# Designing a minibinder for ClpS

The target is the ATP-dependent Clp protease adapter protein ClpS, from Gammaproteobacteria.

Target sequence: MSNLELFRLSLEKEGEEQEGDLDVAVVPEKTRLAPPPMYQVLLLNDDFTPMDFVVEVLGKFFSMPEEKATQIMLMVHTQGKAVCGVYSKDVAETKAQQVNEYSRENDHPLLCKTEKAN

Starting minibinder: SARRRRWFRRLYKLLLAGFAEAQKKFALVKKGSTALEEKVRKLIHFLRRFIKYLKKKFKDDPKAQAKLKKVEKKVKKIRKEFKAIMRARGVQ

Predicted structure:
Amino acid sequence: MSNLELFRLSLEKEGEEQEGDLDVAVVPEKTRLAPPPMYQVLLLNDDFTPMDFVVEVLGKFFSMPEEKATQIMLMVHTQGKAVCGVYSKDVAETKAQQVNEYSRENDHPLLCKTEKAN
Amino acid sequence: SARRRRWFRRLYKLLLAGFAEAQKKFALVKKGSTALEEKVRKLIHFLRRFIKYLKKKFKDDPKAQAKLKKVEKKVKKIRKEFKAIMRARGVQ
């Protein structure tokens, strides 16, 4: 058993209370309001992207402090992928696009994907 | 700083745990296991990259560098032995 697998990433719970789900005039009494779907942003492991580049990406695009970014980078290597954050669809897609563009600009194959969280 | 030394110690502990796992699985490969060959290859590759990362991150810490060089030598030795066994078995 590898100690590298001891890290569990705890994401903030998807569906933290959404203060803006209600507007004054638009919530009919009989309509169930579903929260908007949330999307996970994932980094995928590869054997070529340098570890320090992955840490840089996590800091730059996900605002992770160095220690957390290192933990996520190690999780990518030990588990094949790791969740970097959970966002609305548009934000998640934008972050994945930014990471992929930045990675290709630096000649790295690092792949960032979105997946529906719920 | 004391915080940075603690951070190195945590990462080094993970490195040593990963190396111990590589030794354990490699022992089984030496005994004839084929199921663990790819896992050992990937773990050795990870350890080499992790050591390289740690040497860069802590380049201004001579004690860390000395510890990392010792582990690096051990990983290189296992890698050489592993590659020789794979070559003898006709595996890439």

Every structure and every effect on binding described here is computed, not measured.

## The hydrophobic patch and its acidic border

What does F50H do to the starting design? It is predicted to weaken binding greatly. Phe50, on the binder's second helix, rests against target Met51 and Leu74, whereas the histidine variant cannot be placed on the target with confidence. A smaller, more polar ring probably suits these greasy neighbors poorly.

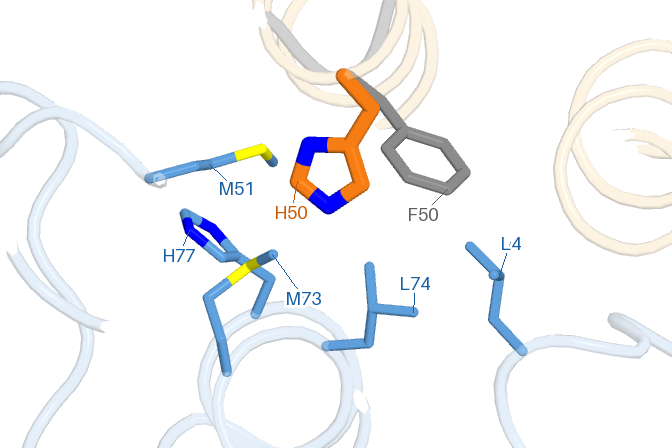
F50H, overlaid on the earlier pose near target Met51, Met73, Leu74 and His77, with the old side chain gray, the new one orange and target residues blue. Dashes in these pictures mark polar contacts in a single prediction; the text follows the consensus of the predictions, so the two can differ.

How does R3V, on the binder's first helix, fare? Predicted affinity decreases. Arg3 forms a salt bridge with target Glu67, while the short, uncharged valine makes no lasting contact. Binder Trp7 also loses its packing against target Glu66, so the arginine may help hold this end of the helix in place.

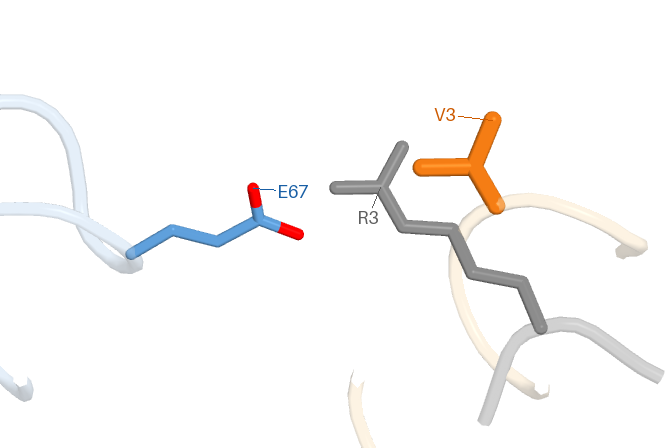
R3V beside target Glu67.

What happens with Y53K on the second helix? The predicted effect is strongly negative. Binder Tyr53 lies among target Met51, Asp52, Val55, Thr70 and Met73, and hydrogen-bonds to Thr70. With lysine, no reliable binding arrangement emerges. A flexible, charged chain is probably a poor substitute for a broad ring on this largely nonpolar surface, even with Asp52 nearby.

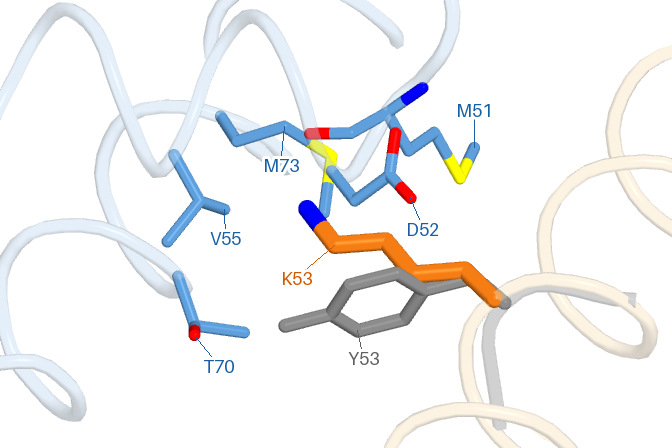
Y53K, overlaid on the earlier pose among target Met51, Asp52, Val55, Thr70 and Met73.

What follows from F46I, on the same helix? It is expected to reduce affinity sharply. Binder Phe46 touches target Met51, Leu74 and His77, but isoleucine reaches only His77. Binder Arg49 gains a hydrogen bond to His77, while Arg3 and Arg4 lose their salt bridges and Trp7 loses contact with target Glu66. Hydrophobicity alone seems insufficient here without the ring's shape and reach.

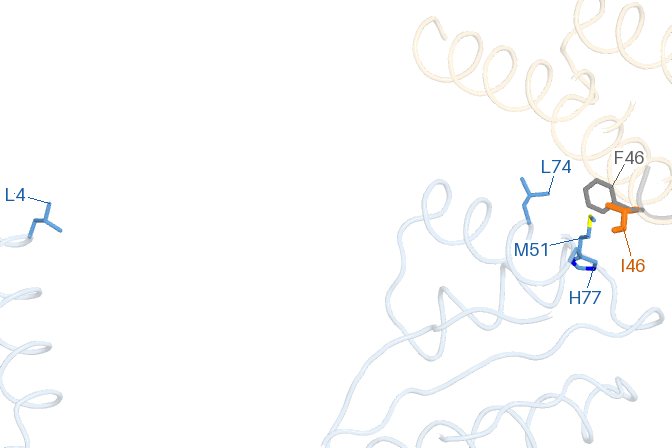
F46I with target Leu4, Met51, Leu74 and His77.

## Around target Met51 and Leu74

What is the effect of R49N? Predicted affinity increases, and this variant becomes the running best. Arg49, on the binder's second helix, hydrogen-bonds to the backbone of target Asp46 and Thr49 and leans on Asp47 and Met51. Asparagine keeps only the Met51 contact. The contacts do not explain the gain, though one possibility is that holding arginine against the target's loop costs more than its hydrogen bonds repay.

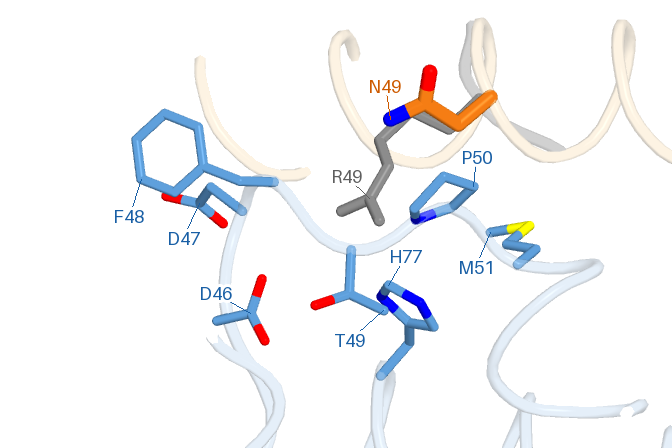
R49N beside the target stretch from Asp46 to Met51, and His77.

How does L11V, on the binder's first helix, compare with the new running best? It is predicted to weaken binding considerably. Binder Leu11 only grazes target Thr70 and Leu74, and valine has no persistent contact. So small a loss hardly accounts for so large an effect. Valine branches at its beta carbon, next to the backbone, which may disturb the helix or its packing.

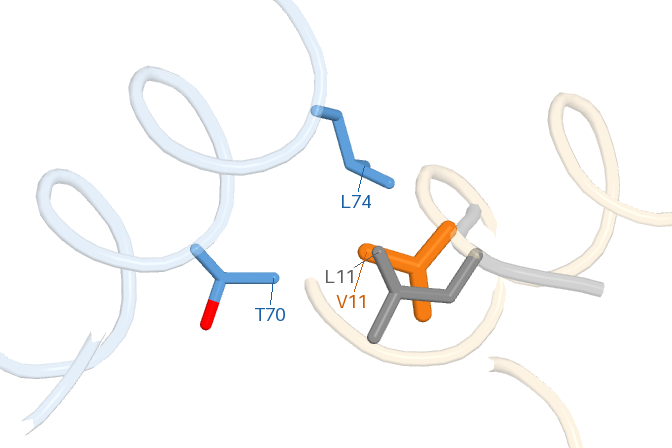
L11V near target Thr70 and Leu74.

Does N49M make a difference? Predicted affinity is essentially unchanged, so asparagine stays. Methionine at binder position 49 keeps the contact with target Met51 and extends to His77. The position evidently accepts a nonpolar side chain as well as a polar one, and an added contact need not bring a benefit.

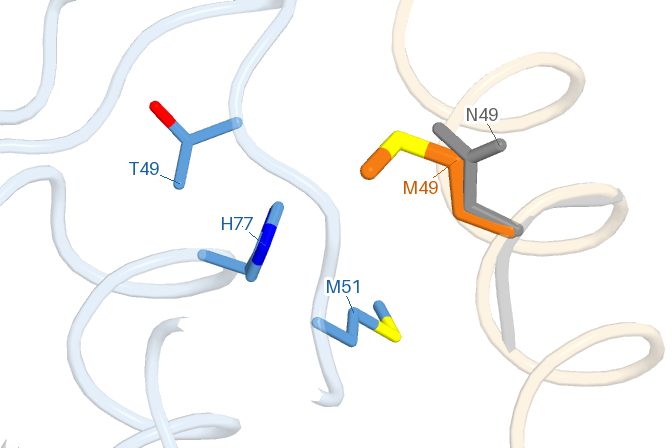
N49M near target Thr49, Met51 and His77, with the old binder overlaid on the new pose.

What does F46S do? It is expected to reduce affinity greatly. A small, polar serine replaces the binder ring that spans target Met51, Leu74 and His77, and the variant has no dependable docked position. The likely cause is that serine leaves this patch uncovered.

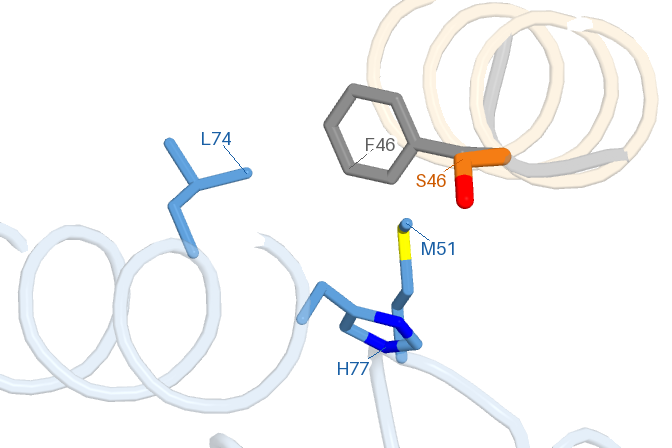
F46S, overlaid on the earlier pose by target Met51, Leu74 and His77.

And F46G? The predicted effect is strongly negative, and the binder's placement is again uncertain. Glycine offers no side chain to target Met51, Leu74 or His77 and may also loosen the helix. Since isoleucine, serine and glycine all fall far short, the missing aromatic ring is the simplest shared explanation.

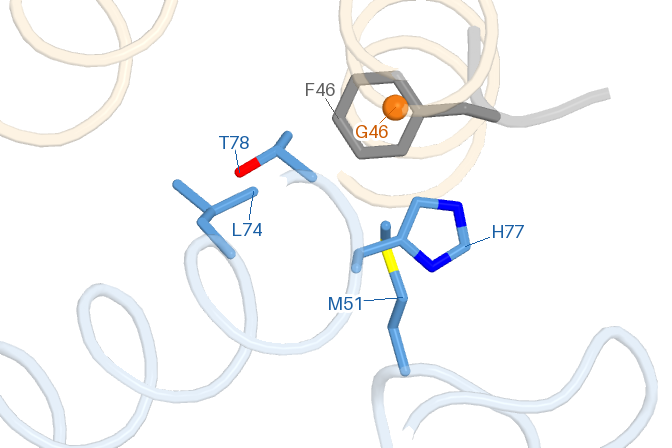
F46G with target Met51, Leu74, His77 and Thr78.

## The charged rim

How does R4Q, on the first helix, affect the design? Predicted affinity decreases. Binder Arg4 pairs with target Glu66, whereas glutamine makes no steady contact, and the binder shifts on the target. Glutamine is polar but neutral, which suggests that arginine's charge and length help anchor the helix.

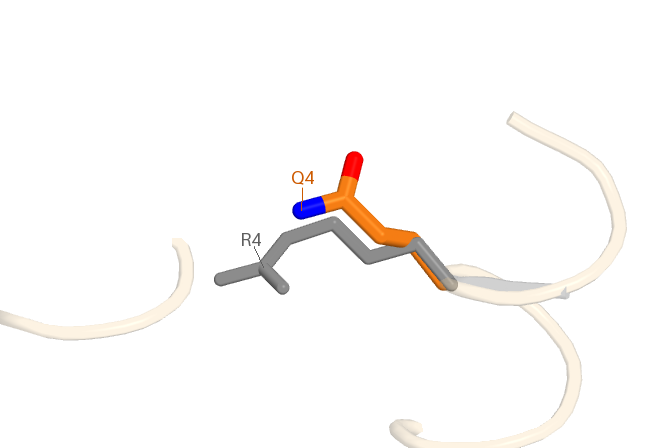
R4Q, with the old binder overlaid on the new pose and no target residue close enough to draw.

What comes of K56Y, on the second helix? It is predicted to weaken binding. Binder Lys56 forms a salt bridge with target Asp52, and tyrosine finds no stable partner in its place. An acidic neighbor appears to favor a positive charge over added aromatic surface.

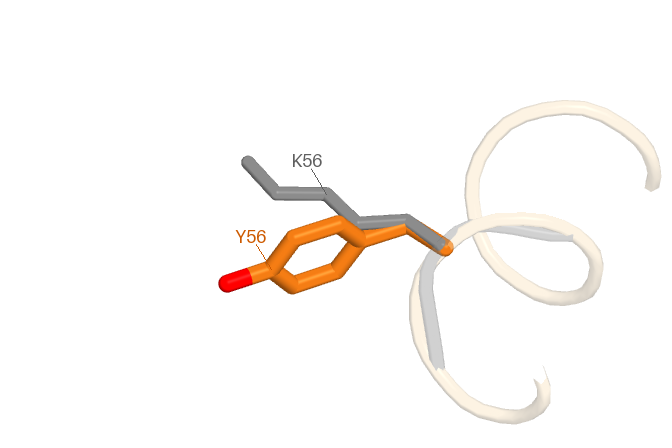
K56Y, with the old binder overlaid on the new pose and no target residue within drawing range.

## Side chains along the two helices

What happens with N49V? Predicted affinity decreases sharply. Like asparagine, valine touches target Met51. Elsewhere, binder Phe46 gains contact with target Thr78 and binder Lys56 packs against target Asp52, but binder His45 loses its hydrogen bond to the backbone of target Asp47. Because methionine is tolerated, nonpolar character is unlikely to be the problem. Valine's beta branch may instead alter how the helix sits.

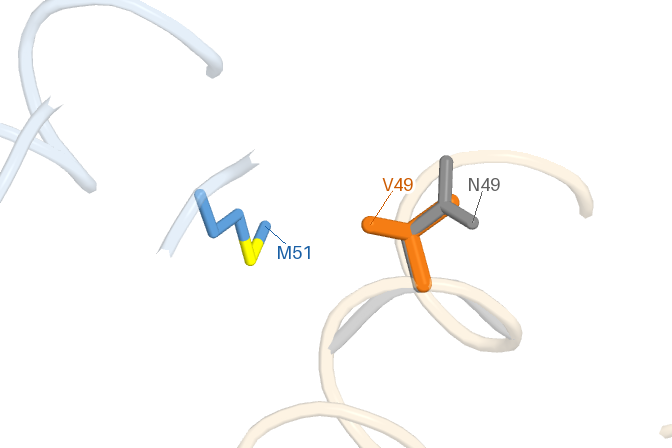
N49V beside target Met51, with the old binder overlaid on the new pose.

What does Y53F change? It is expected to enhance affinity, and it joins R49N in the running best. The binder's phenylalanine keeps tyrosine's packing against target Met51, Asp52, Val55, Thr70 and Met73, giving up only the hydrogen bond to Thr70. Together with the lysine result, this suggests that the ring is what matters. The hydroxyl may cost more to remove from water than its hydrogen bond returns.

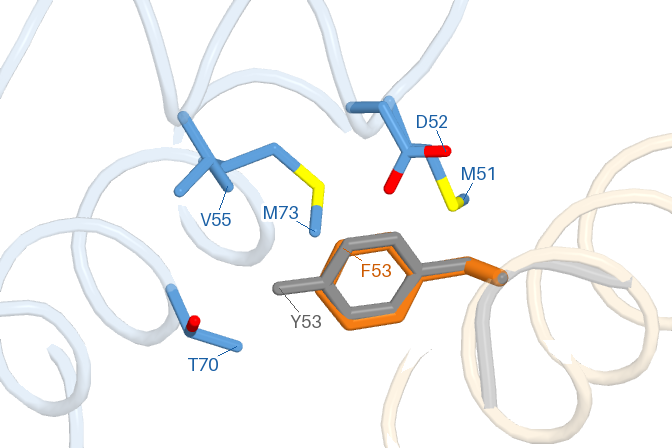
Y53F among target Met51, Asp52, Val55, Thr70 and Met73, with the old binder overlaid on the new pose.

How does L11I fare against this design? The predicted effect is negative. Binder Leu11 now sits against target Thr70, while isoleucine only brushes Thr70 and Leu74. The hydrogen bond from binder His45 to the target Asp47 backbone also disappears. Isoleucine matches leucine in size but branches like valine, so shape probably matters at this position.

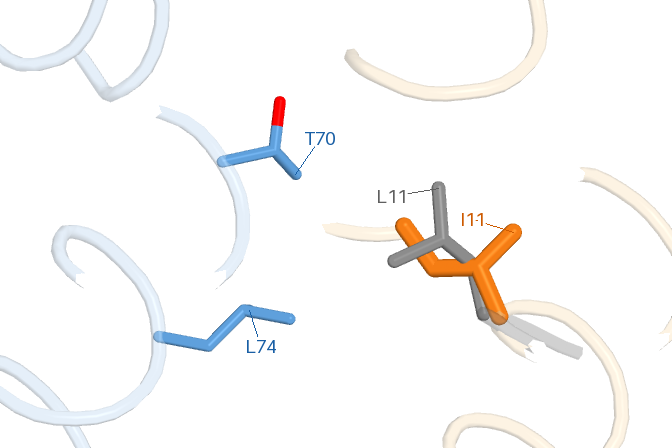
L11I near target Thr70 and Leu74.

What about the charge reversal K25E? Its predicted effect is negligible, and lysine is retained. Neither residue at this position on the binder's first helix makes sustained contact with the target, which probably explains why either charge is acceptable.

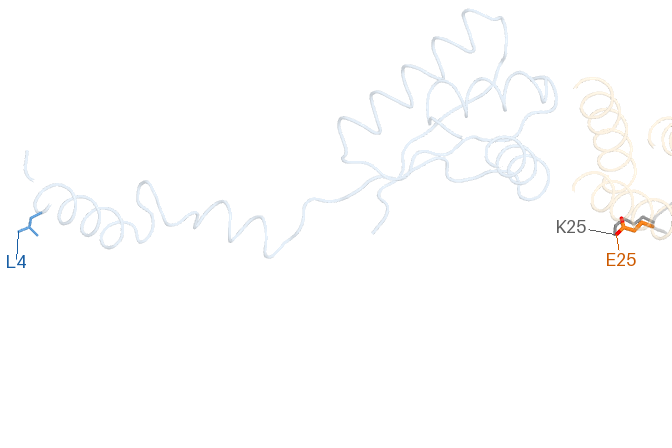
K25E with target Leu4.

What is the result of F50I? It is expected to reduce affinity. The binder's isoleucine still meets target Met51 and Leu74, but binder His45 loses its hydrogen bond to the target Asp47 backbone. The same neighbors need not mean the same fit. With histidine also unfavorable, this site seems to prefer a side chain that is both aromatic and nonpolar.

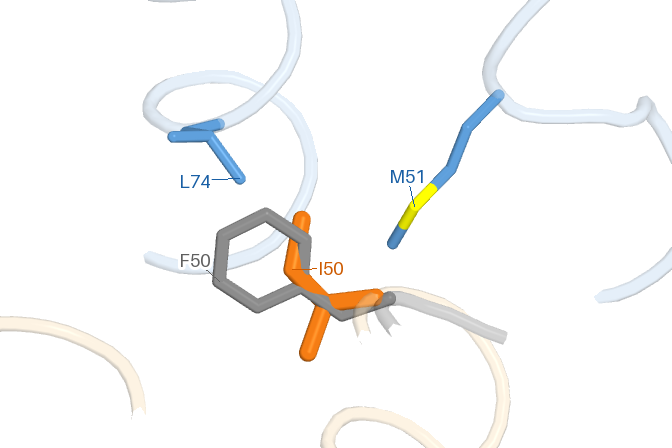
F50I against target Met51 and Leu74.

## The whole interface

The best design overall carries R49N/Y53F. Its predicted affinity is far higher than that of the starting design, and its interface is modelled with confidence.

Final sequence: SARRRRWFRRLYKLLLAGFAEAQKKFALVKKGSTALEEKVRKLIHFLRNFIKFLKKKFKDDPKAQAKLKKVEKKVKKIRKEFKAIMRARGVQ

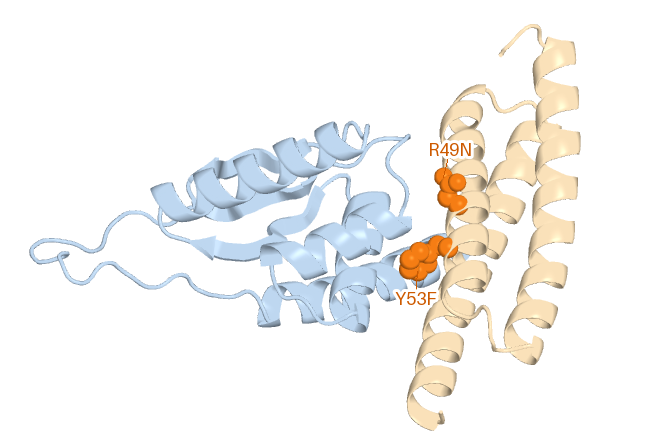
The final complex, with the target pale blue, the binder pale orange and the side chains that differ from the start as orange spheres.

The predictions favor a core of phenylalanines at binder positions 46, 50 and 53, covering the target surface formed by Met51, Val55, Thr70, Met73, Leu74 and His77. Every smaller or more polar replacement tried at these positions lowers predicted affinity. Beside the core, position 49 does better with asparagine or methionine than with arginine, and binder position 11 prefers leucine.

Around the core, the predictions favor positive charges facing the target's acidic residues: binder Arg3 with Glu67, Arg4 with Glu66, and Lys56 with Asp52. In the final model, binder Arg10 also pairs with target Glu67, binder Lys57 pairs with target Glu66, and binder Trp7 lies across target Glu66, Glu67 and Thr70, though no trial mutates these positions. Binder His45 is likewise untested, but its hydrogen bond to the target Asp47 backbone vanishes in several variants with lower predicted affinity and seems worth preserving.

The predictions argue against shrinking the core rings or making them polar, against neutralizing the charged rim, and against beta-branched residues at binder positions 11 and 49. For this target, they favor well-fitted nonpolar rings bordered by salt bridges over extra hydrogen bonds from positions 49 and 53.